An arginine stands out on one strand of the target, a positive charge at the edge of a site otherwise rich in aromatic rings. The target is the inovirus-type Gp2 protein from Colwellia sp. MB02u-6, or possibly one domain of it, and the binder is a helical minibinder of 66 residues. All structures and binding effects here come from computational models, and none is an experimental result.

Target sequence: MALDRLFRLCQTMLYYYSRVFIVRIDLHPVDFSADNKVMSIFLNKFISKLEKQYQCKVGYFCAREQNKSDKQHYHLALLLSGHKAMLPHNILTQLKTDWIQHCQGSVYFVDKPYYVIYRGDKASINPAIYRLSYLIKNHTKEHNKPANSYLCNVIKLKPNNKGNVLNEKLLVDPLITHQMLSK

Starting binder: NDKEEYLREELELLKKIRKAIREYEKKYEEEKKKGSSPETINEIRDILSGIRSFYEQQLEHYEAAQ

In silico complex, binder last:
């Protein structure tokens, strides 16, 4: 389920980094595609580039939106170490350049595209999760197949000495986030 | 100590964000002077709006952490 993957991605990034930088941007390809191969290939290349550039793990969550229009739209969130990614506008300009080169598509900057979440800080985490979860809203994706509705990478967790990898008390309360989404 | 290092990192981030704002303000004025397309000018404005919002977020965080 898309929400569970978004939540786990955020938990994993906060496990590795006490400060996680989030970048939101919308991407439009030139042509309709029934699959997400153009986006998947792009994201794999771009994420690898950012991981090398910033020397940190990079997460992404990308929701596909297609209504009665004949082209799909993508809502992308990138997650990076907030200690390594110090010039947020550079990520967006690189993404635009690379996206245009990849498929001649276009990008659209969203309102308040940059924000930070801090490990154990509900005041930063809850609003960010709420905003990201809005991308999963069912009525904007009512005609999409579930398997084709989003793309998300998986970041491997390395257990610590106590064997405790994920701790719900360190992150957003899943019940509160679920309740916010079901409204 | 860890708090001092944390605040130092936040201050450094604030300075870099302010520098980016000034750079994009200059770019905005330059593209307007050149008579660039509305699409180009609006894109710079959107980037500026995002960076300014980020600056205010981080400033609030820094002040609360002091």
């Amino acid at each position: 389920m898309a929400l569970d993957r978004l939540f786990r991605l955020c938990q994993t990034m906060l496990y590795y980094y006490s400060r996680v930088f989030i970048v939101r941007i919308d991407l439009h390809p030139v042509d309709f595609s029934a699959d997400n191969k153009v986006m998947s290939i792009f994201l794999n290349k771009f994420i690898s580039k950012l991981e090398k550039q910033y020397q940190c793990k990079v997460g992404y969550f990308c929701a596909r939106e297609q209504n009665k229009s004949d082209k799909q739209h993508y809502h992308l969130a990138l997650l990076l170490s907030g200690h390594k990614a110090m010039l947020p506008h550079n990520i967006l300009t690189q993404l635009k350049t690379d996206w245009i080169q990849h498929c001649q598509g276009s990008v659209y900057f969203v309102d308040k595209p940059y924000y930070v979440i801090y490990r154990g800080d509900k005041a930063s985490i809850n609003p960010a999760i709420y905003r990201l979860s809005y991308l999963i809203k069912n009525h904007t994706k009512e005609h999409n197949k579930p398997a084709n509705s989003y793309l998300c990478n998986v970041i491997k967790l390395k257990p610590n000495n106590k064997g405790n990898v994920l701790n719900e008390k360190l992150l957003v309360d899943p019940l509160i986030t679920h309740q916010m989404l079901s409204k | 100590n860890d708090k001092e290092e944390y605040l130092r990192e936040e201050l450094e981030l604030l300075k870099k964000i302010r520098k980016a704002i000034r750079e994009y303000e200059k770019k905005y004025e330059e593209e307007k002077k050149k008579g660039s397309s509305p699409e180009t000018i609006n894109e710079i404005r959107d980037i500026l709006s995002g960076i300014r919002s980020f600056y205010e977020q981080q400033l609030e965080h820094y002040e609360a952490a002091q």

The binder's first helix passes the target's Arg19, Met86 and His89. Its second helix runs from the target's Lys96 and Phe109 to a strand bearing Tyr114, Tyr115, Val116 and Tyr118. Each round mutates the incumbent, the best design so far, and is compared with it.

## Round 1

Glutamate 10 to phenylalanine, glutamate 12 to arginine and phenylalanine 54 to valine are together strongly disfavored by the calculation. In the starting binder, Glu10 forms a salt bridge with the target's Arg19, Glu12 rests on Met86, and Phe54 sits among Phe21, Pro88, Tyr114 and Val116. The variant has no reliable pose, and the blame cannot be divided.

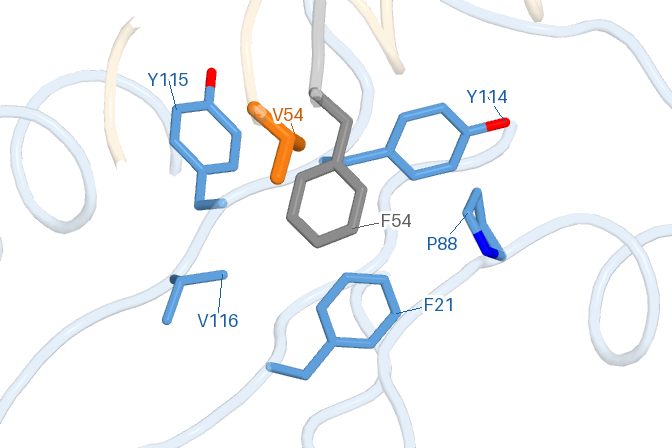
Phenylalanine 54 to valine near target Phe21, Pro88 and Tyr114, with the old side chain gray, the new one orange and target residues blue. Here and below, any dashes link polar atoms that lie close in one sampled model; the text counts only contacts that most of the models share.

## Round 2

Tyrosine 24 to serine is computed to be unfavorable. This first-helix tyrosine lies against the target's His89, which serine is probably too short to reach. The model cannot place the variant with confidence.

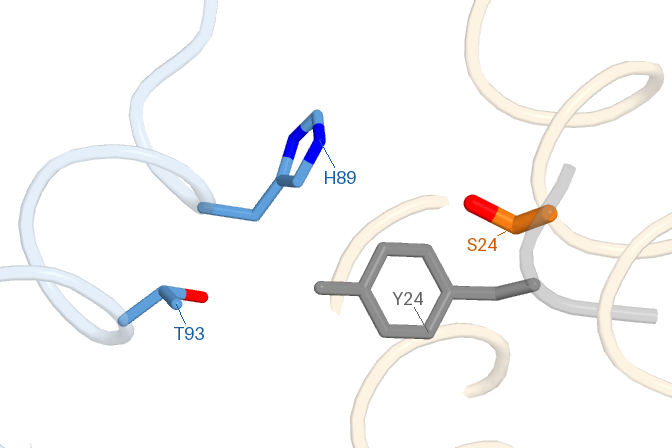
Tyrosine 24 to serine, beside target His89 and Thr93.

## Round 3

The calculation disfavors glutamate 10 to tyrosine. A neutral ring cannot replace the salt bridge to the target's Arg19, a plausible cost, though no dependable pose is available to check.

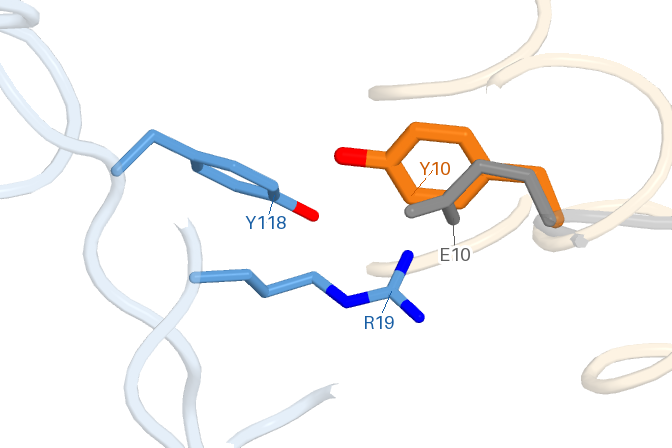
Glutamate 10 to tyrosine, laid onto the earlier pose near target Arg19 and Tyr118.

## Round 4

Tyrosine 24 to arginine is also disfavored. Arginine has the length that serine lacks, but it trades the ring against the target's His89 for a flexible, charged chain. Its placement is uncertain, and length alone appears insufficient here.

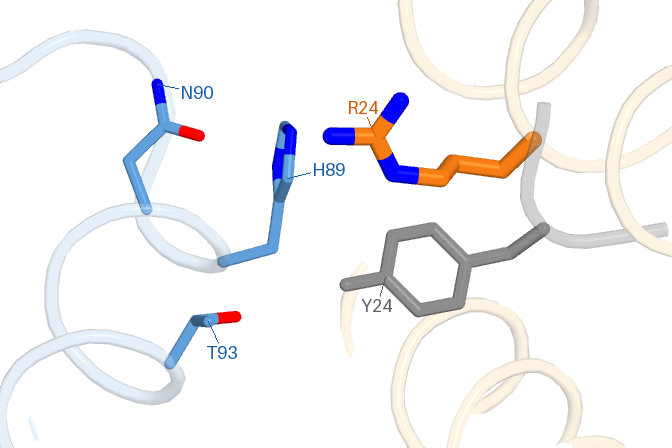
Tyrosine 24 to arginine, with target His89, Asn90 and Thr93.

## Round 5

Phenylalanine 54 to valine, now alone, is computed to be unfavorable. The binding geometry is again unresolved. Valine is hydrophobic but small, and probably cannot span the space between the target's Phe21, Pro88, Tyr114 and Val116.

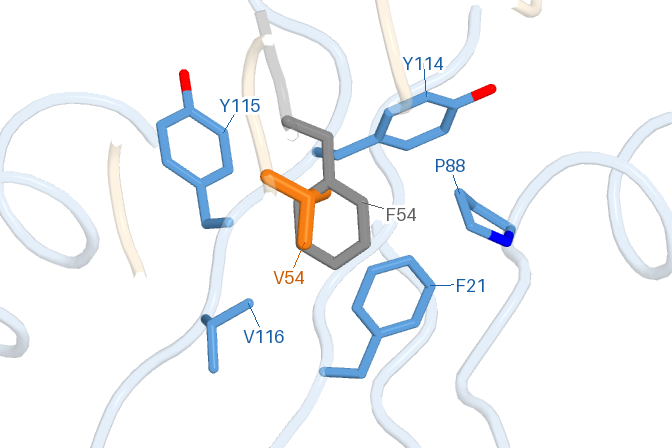
Phenylalanine 54 to valine, among target Phe21, Pro88, Tyr114, Tyr115 and Val116.

## Round 6

Glutamine 57 to leucine is computed to be about neutral. Leucine keeps the packing on the target's Tyr115 but gives up the hydrogen bond to the Tyr114 backbone. Better nonpolar contact may offset that loss. The starting design remains the incumbent.

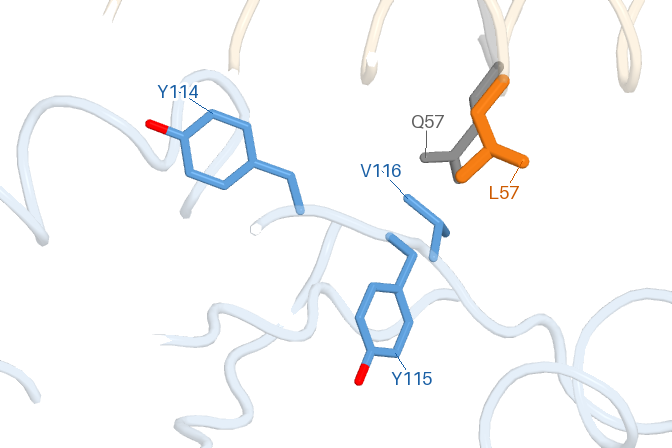
Glutamine 57 to leucine, along target Tyr114, Tyr115 and Val116.

## Round 7

Tyrosine 24 to glutamine, isoleucine 51 to tryptophan and glutamine 57 to phenylalanine are strongly disfavored as a set. The binder's Tyr24 and Ile51 both touch the target's His89, while Gln57 bonds to the strand backbone. The large new rings may crowd the interface, but without a trustworthy pose or separate variants this is conjecture.

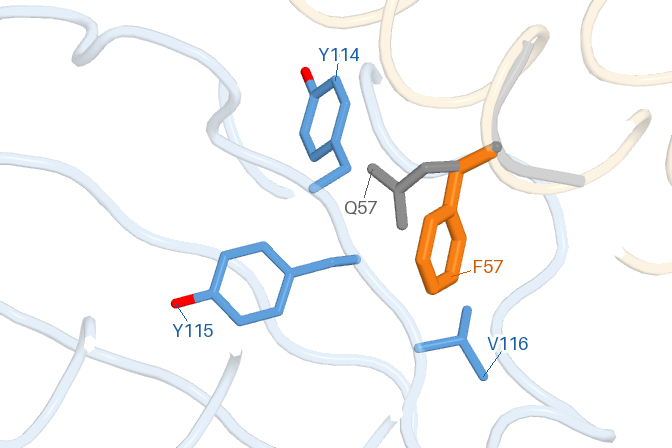
Glutamine 57 to phenylalanine, laid onto the earlier pose by target Tyr114, Tyr115 and Val116.

## Round 8

Isoleucine 51 to leucine is favored by the calculation. Isoleucine packs against the target's His89, whereas leucine only grazes His89 and Tyr114, so the contacts do not explain the gain. Leucine's greater preference for helices may contribute. The incumbent now carries Leu51.

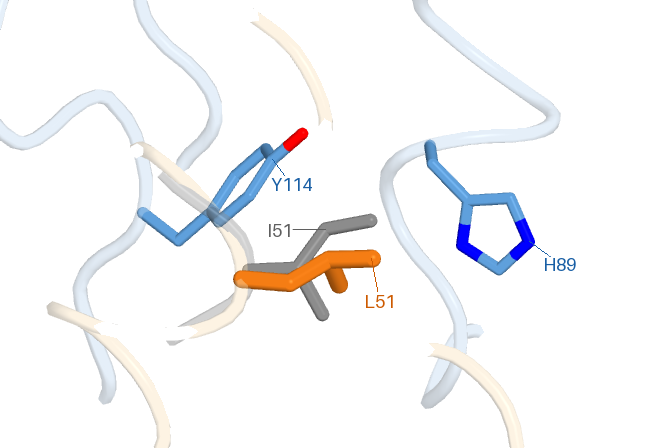
Isoleucine 51 to leucine, near target His89 and Tyr114.

## Round 9

Glutamate 43 to lysine is computed to be highly unfavorable. This second-helix glutamate lies against the target's Lys96 and forms a salt bridge with it. Reversing the charge presumably turns attraction into repulsion, and the model finds no convincing arrangement.

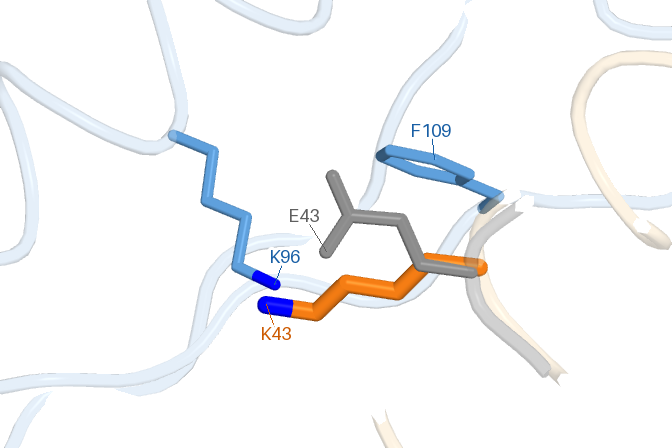
Glutamate 43 to lysine, laid onto the earlier pose near target Lys96 and Phe109.

## Round 10

The calculation disfavors histidine 61 to tyrosine. Near the end of the second helix, the ring shifts from the target's Tyr118 to Ser124. The binder's Glu9 gains a backbone hydrogen bond with Arg19, but Glu10 loses its salt bridge to Arg19 and Gln58 its hydrogen bond to Tyr118. Those losses may outweigh the gain.

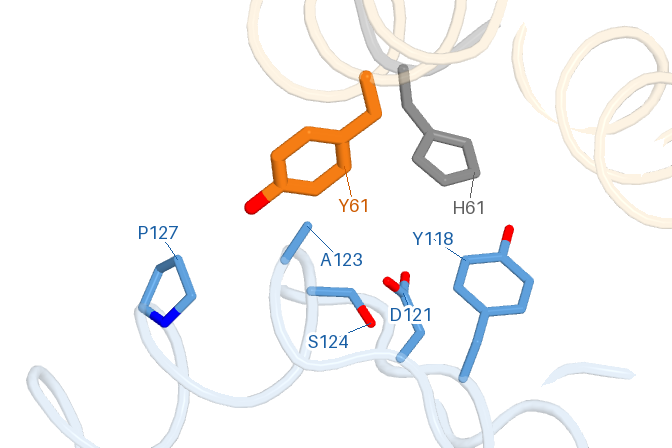
Histidine 61 to tyrosine, with target Tyr118, Asp121 and Ser124.

## Round 11

Glutamate 9 to aspartate leaves the calculation essentially unmoved. Glutamate brushes the target's Arg19 and His83, and the shorter aspartate brushes Arg19 and Met86. With the charge retained and the contacts marginal, little change is reasonable. The incumbent keeps Glu9.

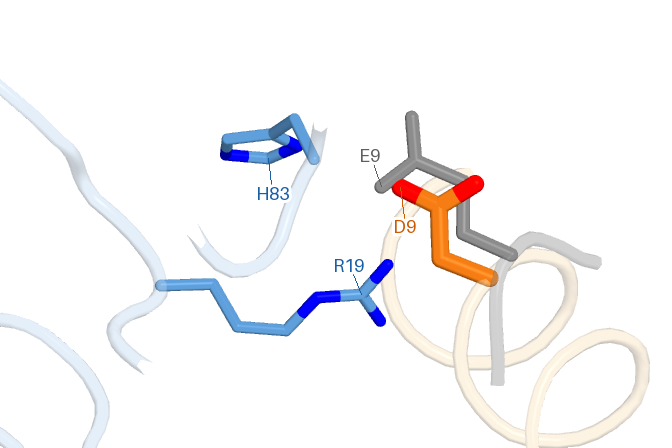
Glutamate 9 to aspartate, near target Arg19 and His83.

## Round 12

Glutamate 9 to aspartate, tyrosine 24 to glutamine and glutamine 58 to valine are together strongly favored by the calculation. All three new side chains make only light contact: Asp9 with the target's Arg19, Gln24 with His89, and Val58 with Val116 and Tyr118. Position 58 gives up its hydrogen bond to Tyr118.

The gain may come from a reseating of the binder. Its Leu13 and Lys16 leave the target's Met86, and its Tyr6 leaves Tyr118. Leu13 now packs on Arg19, Leu51 settles against Tyr114, and Gln57 adds a hydrogen bond to the Val116 backbone. Aspartate alone was neutral, so the other mutations probably matter, but neither is isolated. Tyr24 is evidently dispensable in this setting. All three enter the incumbent.

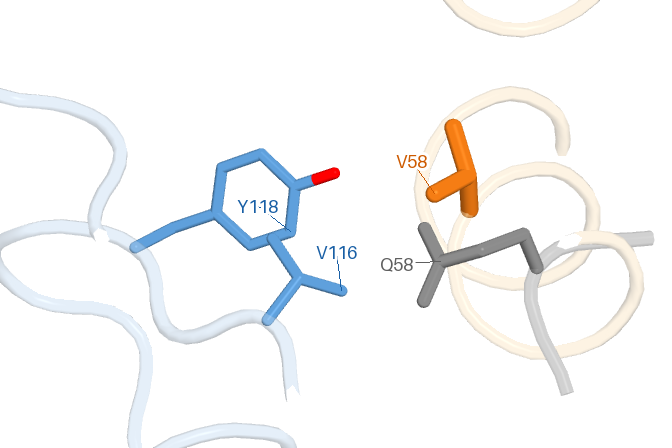
Glutamine 58 to valine, beside target Val116 and Tyr118.

## Round 13

Leucine 13 to isoleucine is computed to be very unfavorable. Leucine reaches from the first helix to the target's Arg19 and Phe21. Isoleucine keeps only Arg19, although the binder's Tyr6 regains contact with Tyr118. Branching closer to the backbone seems to leave the Phe21 ring out of reach.

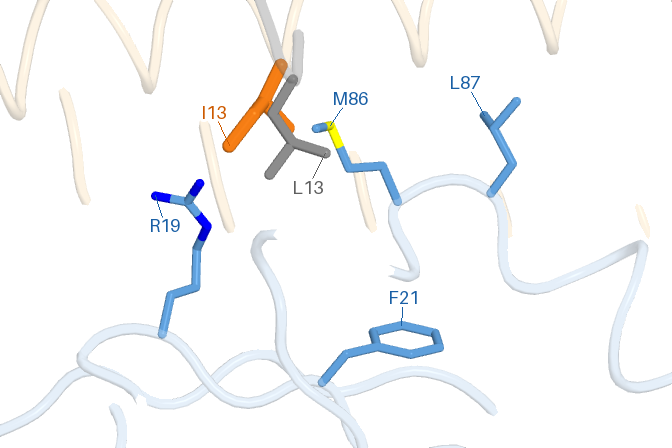
Leucine 13 to isoleucine, with target Arg19, Phe21, Met86 and Leu87.

## Round 14

Histidine 61 to tyrosine, repeated on the current incumbent, is favored by the calculation. Histidine packs on the target's Tyr118 and hydrogen-bonds to Asp121, while tyrosine lies against Val116 and Ser124. The binder's Glu10 loses its salt bridge to Arg19 and its hydrogen bond to Tyr118, but Asp9 takes over at Arg19 with packing, a salt bridge and a backbone hydrogen bond.

Unlike in round 10, the salt bridge is replaced and position 58 has no hydrogen bond to lose, which may explain the reversal. Tyr61 is carried forward.

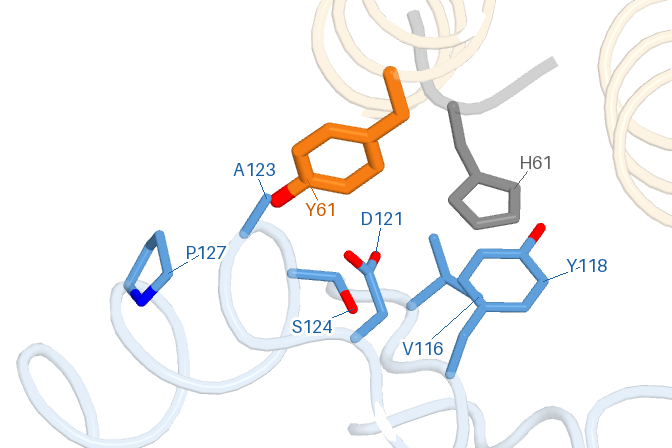
Histidine 61 to tyrosine, with target Val116, Tyr118, Asp121 and Ser124.

## Round 15

The calculation strongly disfavors glutamate 12 to lysine, leucine 13 to phenylalanine and isoleucine 47 to glutamine in combination. In the incumbent, Glu12 pairs with the target's Arg19, Leu13 fits against Arg19, Phe21 and Val116, and Ile47 covers His89 and Phe109. Charge repulsion, crowding and lost hydrophobic contact are all possible, and no credible pose emerges to distinguish them.

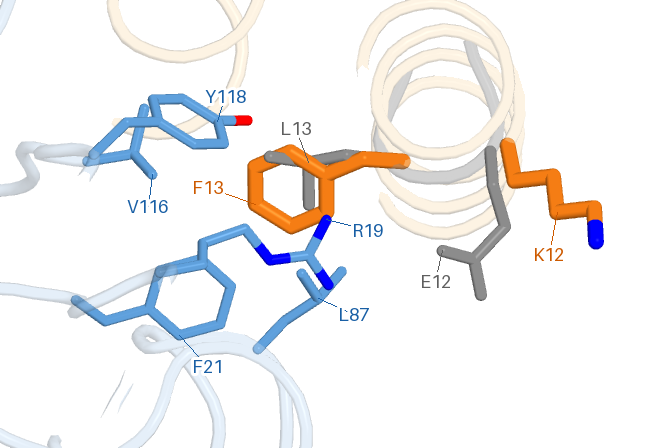
Leucine 13 to phenylalanine and glutamate 12 to lysine, laid onto the earlier pose near target Arg19, Phe21 and Val116.

## Round 16

Glutamate 12 to glutamine, isoleucine 47 to leucine and leucine 51 to glutamine are jointly computed to be highly unfavorable. Gln12 loses the salt bridge to the target's Arg19 and finds no stable partner. Leu47 keeps Phe109 but exchanges His89 for Leu92. Gln51 packs and hydrogen-bonds with His89 while leaving Tyr114.

The binder's Asp9 also releases Arg19, as Glu10 returns to Arg19 and Tyr118 and Leu13 to Met86. The first helix seems to slip toward its earlier seating, though no one mutation can be held responsible.

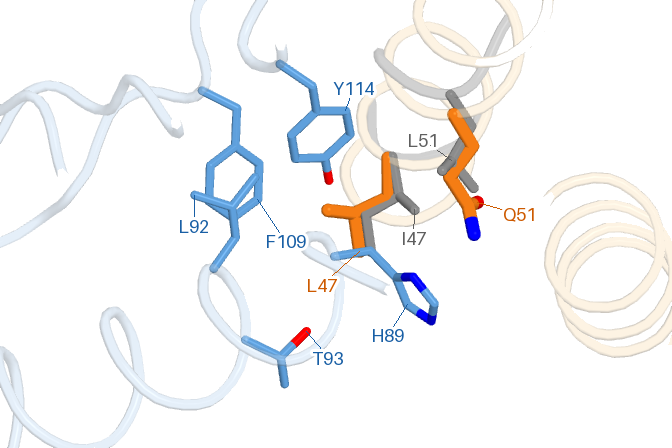
Isoleucine 47 to leucine and leucine 51 to glutamine, with target His89, Leu92, Phe109 and Tyr114.

## Round 17

Phenylalanine 54 to methionine is strongly disfavored. Methionine still touches the target's Phe21, Pro88, Tyr114 and Val116, but loses Tyr115. The binder's Asp9 again yields Arg19 to Glu10, while Lys16 meets Met86 and Ala20 meets Leu87. Taken with the valine result, this suggests that a broad, rigid ring positions the binder better than an aliphatic chain.

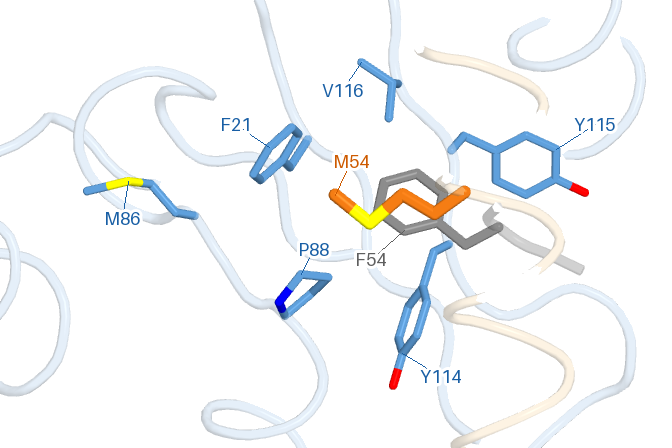
Phenylalanine 54 to methionine, among target Phe21, Pro88, Tyr114, Tyr115 and Val116.

## Round 18

Aspartate 46 to isoleucine is computed to be very unfavorable. Both residues pack on the target's Phe109, so the local contacts offer no explanation. Farther away, the binder's Asp9 loses its packing and backbone hydrogen bond with Arg19 and its hydrogen bond to His83. Glu10 re-engages Arg19 and Tyr118, and Gln57 packs on Val116, apparently without compensating.

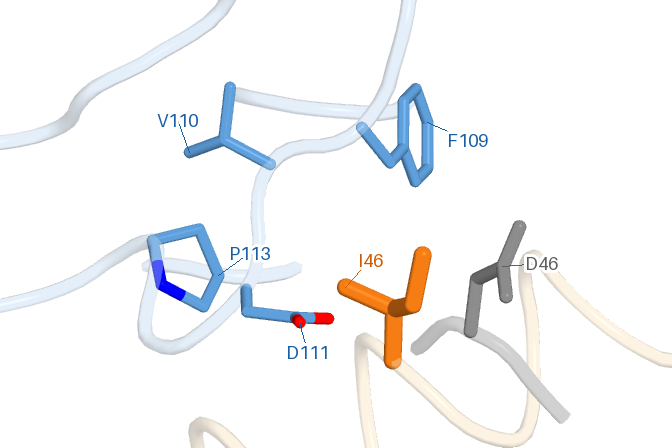
Aspartate 46 to isoleucine, near target Phe109, Asp111 and Pro113.

## The resulting design

The best design is the incumbent from round 14, carrying Asp9, Gln24, Leu51, Val58 and Tyr61. The calculation strongly favors it over the start and models its interface with confidence.

Final binder: NDKEEYLRDELELLKKIRKAIREQEKKYEEEKKKGSSPETINEIRDILSGLRSFYEQVLEYYEAAQ

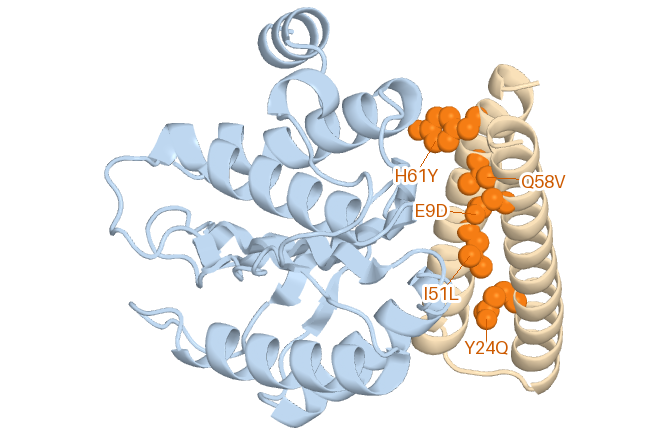
The final complex, with the target pale blue, the binder pale orange and side chains that differ from the start as orange spheres.

## What the target wants

The predictions favor a hydrophobic center with acidic residues on either side. At the center, the binder's Phe54 lies among the target's Phe21, Pro88 and Tyr114 to Val116, and Leu13 reaches Arg19, Phe21 and Val116. Leu51 and Ile47 extend the packing over His89, Tyr114 and Phe109. On one side, the binder's Asp9 and Glu12 pair with Arg19, and on the other, Glu43 pairs with Lys96.

Along the target's strand, the binder's Gln57 bonds to the backbone, although leucine did about as well in the starting design. Gln24 and Val58 are favored as part of a group, and Tyr61 only after that group is in place.

The predictions argue against valine or methionine at binder position 54, isoleucine at 13 or 46, and a positive charge facing the target's Lys96. They also suggest keeping an acidic partner for Arg19. Even a conservative mutation can shift distant contacts, so each is best judged in the design that will carry it.